Designing a minibinder against the bacterial ribonuclease VapC

Target sequence, VapC: MLSGPVFVDTWGWIALGHRKDARHREAAEYYRSLSRIGERIYTSDYVLDETITFIFRRENFDEASRFASAIIAAASSGYINIERINPERFAAAWDLRVSLKDKARISFTDLTSMIVMKERKVTNVLTEDKHFAEVGLGFQLVP

Starting binder sequence: SPALVAASRRVAERVEEIARERGEPQYSGAGFIVYLAAKPLADRVEASGSDDPEELARVAELIRMFESLVAQL

The site on VapC is mostly helical. It includes Leu16, a stretch around Tyr31 and another from Arg66 to Ser77, with Arg19 and Tyr79 in loops. The binder meets it mainly through its second and third helices. All structures and effects on binding here are computed, not measured. Each trial alters the parent sequence, meaning the best design so far, and is compared with it.

1. Binder Phe32, in helix 2, rests against target Leu16, Ala28, Tyr31 and Arg32. Is F32L beneficial, detrimental or neutral? Result: Strongly detrimental, by prediction. No reliable bound structure emerges, perhaps because leucine covers this broad patch less well in this parent sequence.

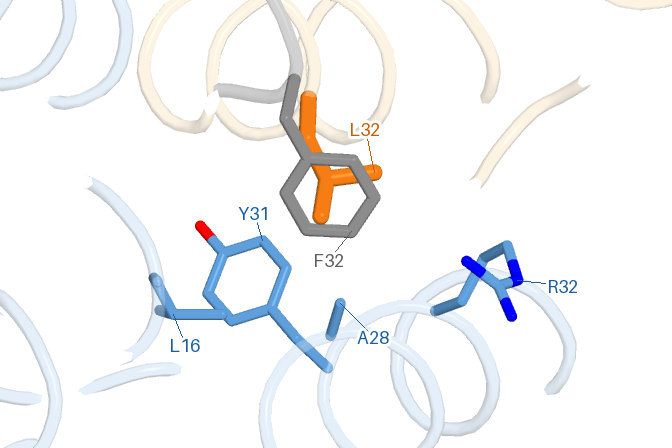
F32L beside target Leu16, Ala28, Tyr31 and Arg32, with the old side chain gray, the new one orange and target residues blue. Dashes in these pictures mark polar contacts in a single prediction; the description keeps to bonds found in a majority of the models.

2. The binder's loop residue Tyr27 touches target Arg19, while its Leu36 meets target Tyr31, Arg32, Ser35 and Tyr79. If we make Y27D/L36A, do we lose affinity? Result: Yes, predicted affinity falls. The binder cannot be placed with confidence. Both changes remove packing surface, so either could be responsible.

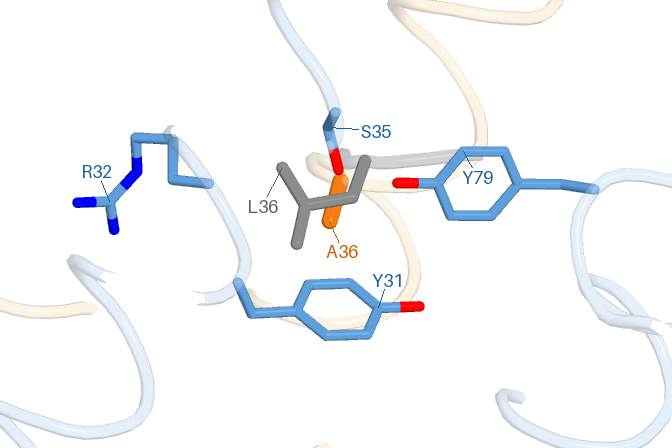
L36A with target Tyr31, Arg32, Ser35 and Tyr79.

3. Binder Pro40, in helix 2, lies against target Tyr79. Does P40D gain or lose affinity? Result: It gains a great deal of predicted affinity and becomes the parent sequence. Asp40 still touches Tyr79, and binder Leu69 loses target Ala70, so contacts do not explain the gain. Removing proline may relieve the helix, and a negative charge may suit this arginine-rich site.

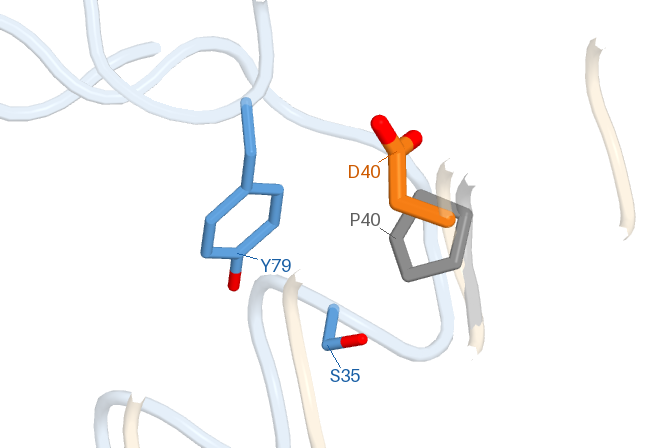
P40D with target Ser35 and Tyr79.

4. Binder Phe32 covers the target patch around Ala28, and binder Asp40 meets target Tyr79. Is F32L/D40A worth pursuing for binding? Result: No, it is predicted to bind far worse. Ala40 keeps Tyr79, but Leu32 reaches only Ala28, and binder Gly29 loses its backbone hydrogen bond to target Leu16. Thinner packing and the lost charge may both contribute.

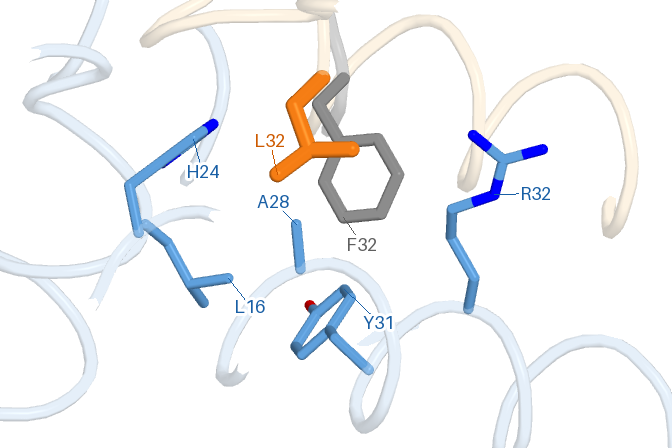
F32L with target Leu16, His24, Ala28, Tyr31 and Arg32.

5. Binder Met65, in helix 3, leans on target Ala73. How does M65V affect recognition of the target? Result: Modelled recognition looks essentially the same, and Met65 stays. The shorter valine only grazes Ala73, suggesting that this contact contributes little.

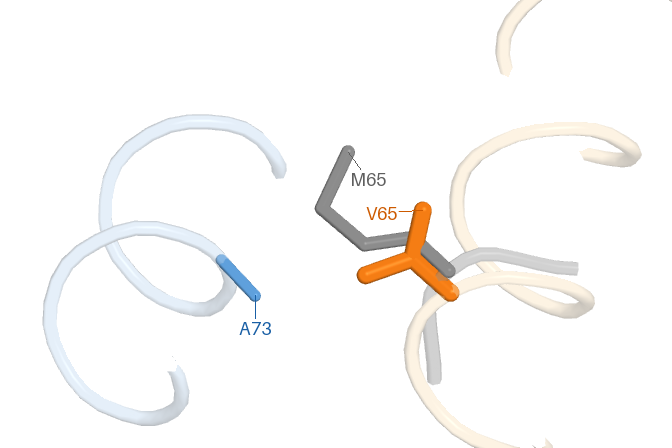
M65V with target Ala73.

6. Binder Gln72, at the end of helix 3, lies against target Arg66 and makes a backbone hydrogen bond to it. Is Q72D beneficial, detrimental or neutral? Result: Neutral in the prediction, so it is not adopted. The packing goes but the hydrogen bond remains, and aspartate forms no salt bridge. The side chain seems to matter little.

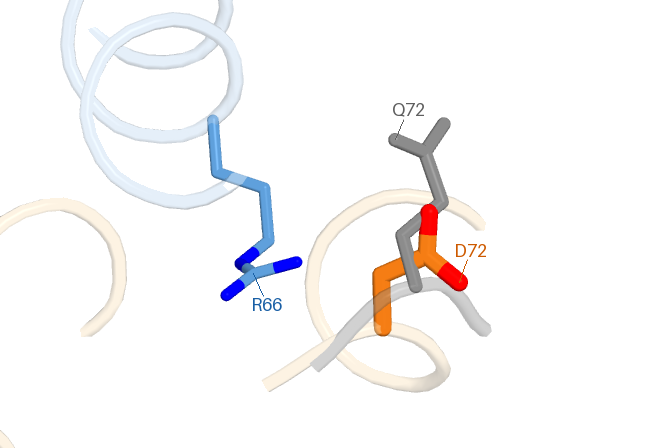
Q72D with target Arg66.

7. Binder Ala30 touches target Arg66, and binder Leu69 touches target Ser69. If we make A30L/L69D, do we lose affinity? Result: Yes, computed affinity falls sharply. There is no trustworthy complex to inspect. Burying aspartate where leucine sat could be costly, though its effect cannot be separated from that of A30L.

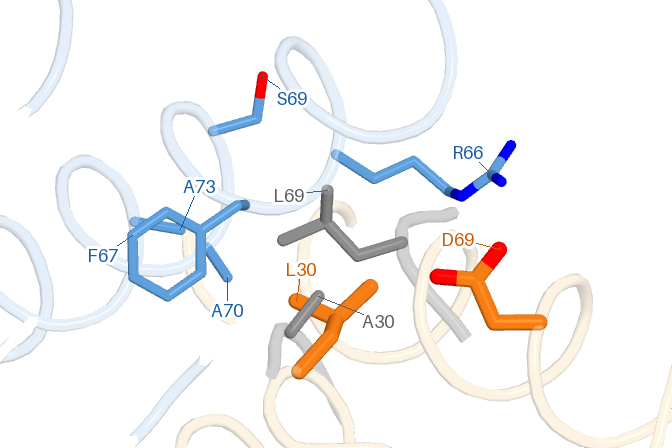
A30L/L69D with target Arg66, Phe67, Ser69, Ala70 and Ala73.

8. Binder Phe32 spans target Leu16, Ala28, Tyr31 and Arg32, while binder Leu62, in helix 3, meets target Ser76 and Ser77. Does F32L/L62I gain or lose affinity? Result: It gains predicted affinity, and both changes enter the parent sequence. Leu32 keeps Ala28 and Arg32, Ile62 keeps Ser77, and binder Leu69 regains target Ala70. These contacts hardly explain the improvement. Since both earlier Leu32 variants fared badly, leucine may depend on having Ile62, Asp40 or both.

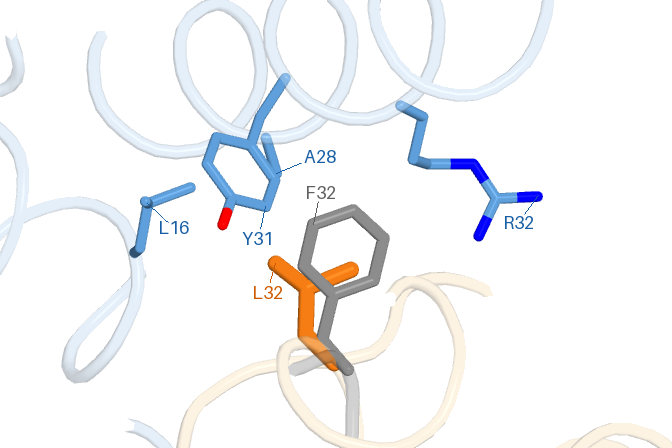
F32L with target Leu16, Ala28, Tyr31 and Arg32.

9. Binder Gln72 still rests on target Arg66. Is Q72S worth pursuing? Result: Not for binding, which is predicted to be about unchanged, so Gln72 stays. Serine touches Arg66 and makes a backbone hydrogen bond to it, again suggesting a tolerant position.

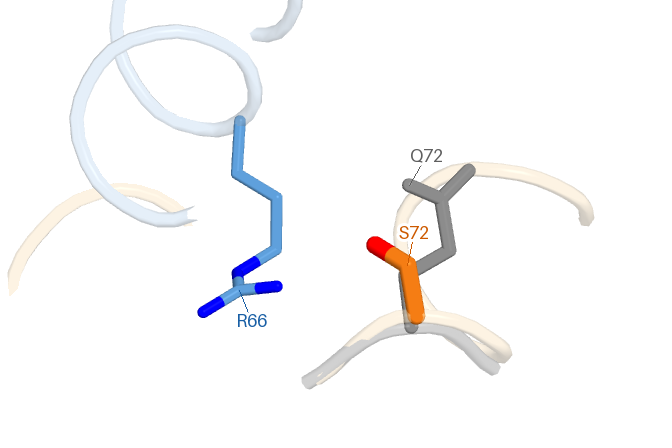
Q72S with target Arg66.

10. Binder Ala30 sits at the start of helix 2, against target Arg66. What does A30G do to recognition? Result: Predicted recognition suffers. Glycine loses Arg66 and only brushes target Phe67 and Ala70. Alanine's methyl group probably supplies useful packing and steadies the helix.

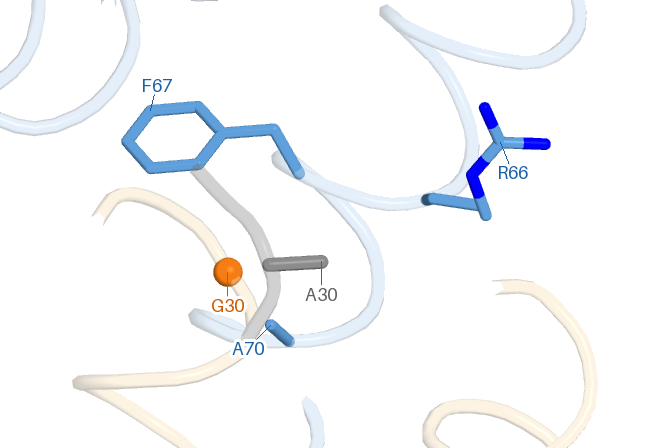
A30G with target Arg66, Phe67 and Ala70.

11. Binder Val34 touches target Ala70, and binder Leu36 meets target Tyr31, Arg32, Ser35 and Tyr79. Is V34L/L36M beneficial, detrimental or neutral? Result: Neutral, as computed, and neither change is kept. Both residues retain their partners, although binder Leu69 loses target Ala70 and binder Gln72 loses target Arg66. These similar nonpolar side chains appear to do much the same job.

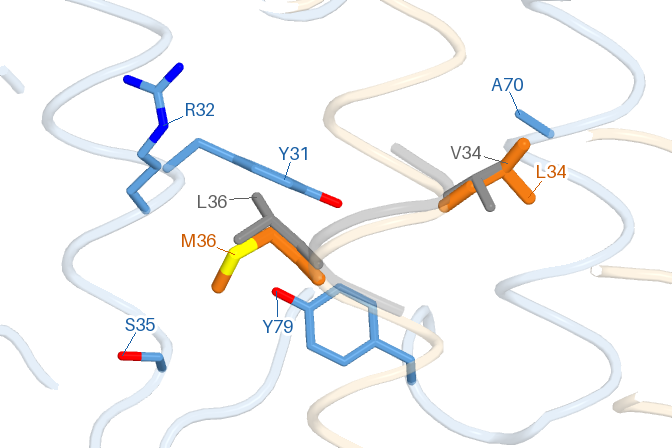
V34L/L36M with target Tyr31, Arg32, Ser35, Ala70 and Tyr79.

12. In helix 2, binder Ile33 contacts target Tyr31 and Ala70, and binder Ala37 contacts target Ala74 and Tyr79. If we make I33M/A37L, do we lose affinity? Result: Yes, predicted affinity falls steeply. The binder shifts, with Met33 on target Leu16, Phe67, Ala70 and Ile71, and Leu37 on target Ala70, Ile71 and Ala74. Despite new contacts elsewhere, binder positions 36, 37 and 40 all lose Tyr79. The longer side chains probably cannot fit the original arrangement.

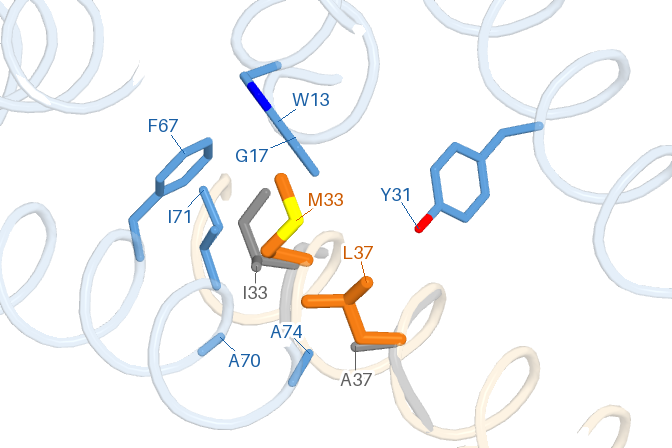
I33M/A37L, with the old binder laid onto the new pose, beside target Trp13, Gly17, Tyr31, Phe67, Ala70, Ile71 and Ala74.

13. Binder Ala30 and Gln72 both touch target Arg66. Does A30W/Q72Y gain or lose affinity? Result: Neither; modelled affinity is roughly conserved, and the parent sequence stands. Both rings contact Arg66, and Trp30 also reaches target Phe67 and Ala70 and hydrogen-bonds to target Glu63. Losses may offset such gains, as binder Ile33 leaves target Tyr31 and binder Leu36 leaves target Arg32.

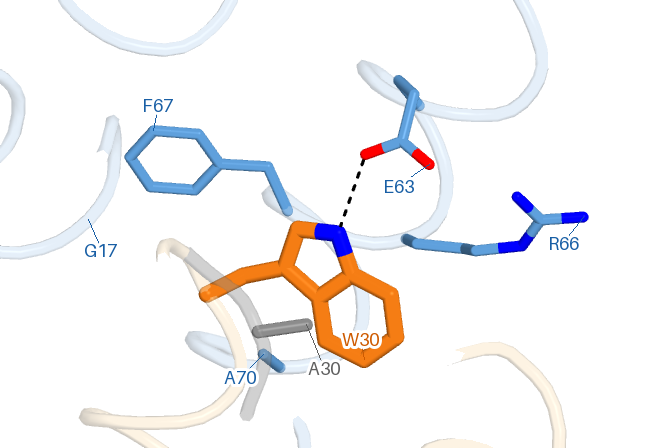
A30W with target Gly17, Glu63, Arg66, Phe67 and Ala70.

14. Binder Tyr27 now lies against target Arg32, and binder Asp40 against target Tyr79. Is Y27D/D40M worth pursuing for binding? Result: No, it is expected to bind worse. Asp27 trades Arg32 for a backbone hydrogen bond to target His24, while Met40 touches target Ser35, Gly38 and Tyr79. Losing the ring at 27 or the charge at 40 may outweigh the added contacts.

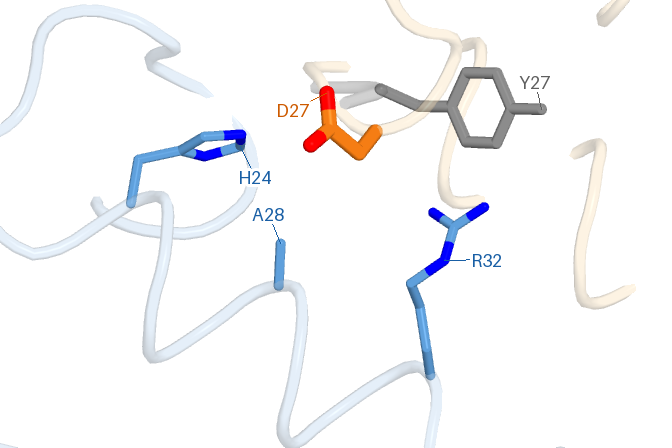
Y27D with target His24, Ala28 and Arg32.

15. Binder Asp40 meets target Tyr79, and binder Phe66, in helix 3, covers target Ala73. How does D40G/F66A affect recognition? Result: Predicted recognition suffers badly. No dependable bound arrangement is found. Glycine may loosen helix 2, and removing the phenyl ring may leave a cavity, but neither change is tested alone.

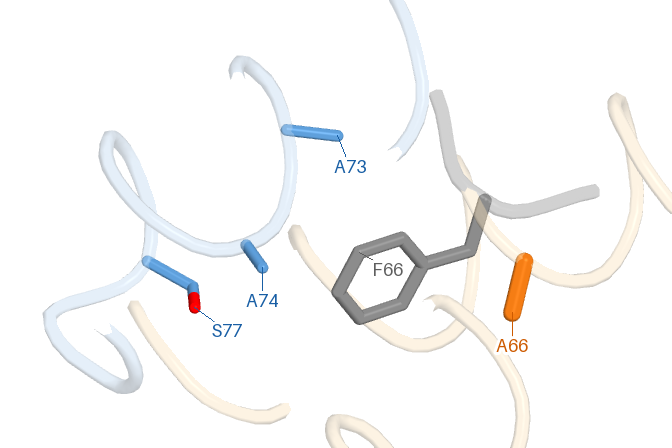
F66A with target Ala73, Ala74 and Ser77.

16. Binder Leu36 contacts target Tyr31, Arg32, Ser35 and Tyr79, and binder Leu69 contacts target Ser69 and Ala70. Is L36F/L69I beneficial, detrimental or neutral? Result: Beneficial, by prediction, and both changes are kept. Phe36 exchanges Tyr31 for target Arg36, while Ile69 holds the same partners. A flat ring may pack well along the arginine side chains, although either change could supply the gain.

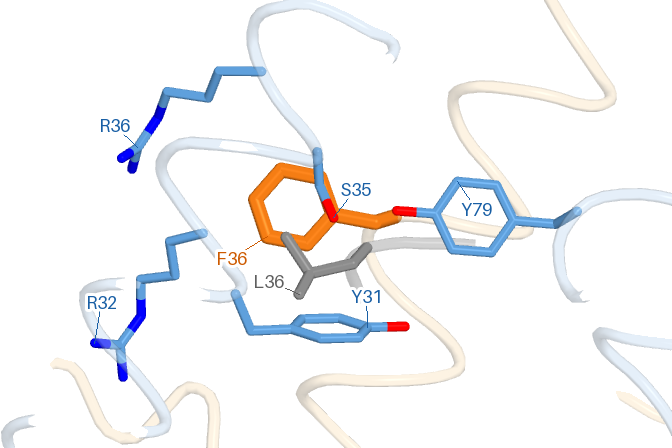
L36F with target Tyr31, Arg32, Ser35, Arg36 and Tyr79.

The best design overall carries F32L/L36F/P40D/L62I/L69I. Its interface is modelled with confidence, and it is predicted to bind far better than the starting binder.

Final sequence: SPALVAASRRVAERVEEIARERGEPQYSGAGLIVYFAAKDLADRVEASGSDDPEELARVAEIIRMFESIVAQL

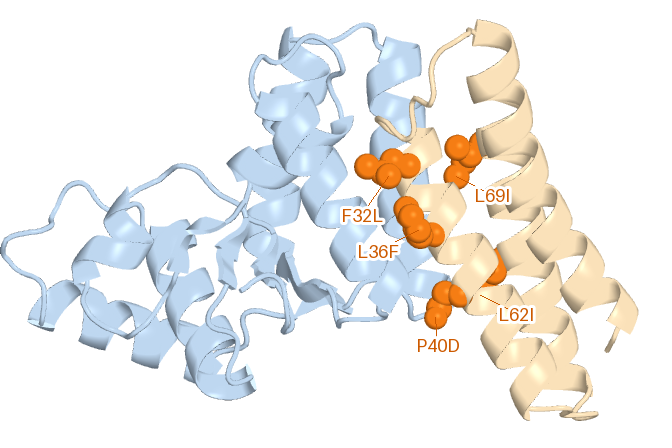
The whole final complex, with the target pale blue, the binder pale orange and side chains that differ from the start as orange spheres.

For this target, the predictions favor a largely nonpolar face on binder helix 2. Leu32, Ile33, Phe36 and Ala37 cover the target surface around Tyr31, Ala70, Ala74 and Tyr79, though Leu32 is favored only in designs that also carry Asp40 and Ile62. The clearest single preference is aspartate over proline at binder position 40, beside target Tyr79. Binder position 30, against target Arg66, does better with alanine than glycine.

On binder helix 3, the predictions favor nonpolar Ile62, Phe66 and Ile69 along the target stretch from Ser69 to Ser77. Binder position 65 tolerates valine, and position 72 accepts varied side chains. Judging from paired changes only, the things to avoid in the binder are lengthening 33 and 37 together, trimming 36 or 66 to alanine, placing aspartate at 27 or 69, and giving up Asp40.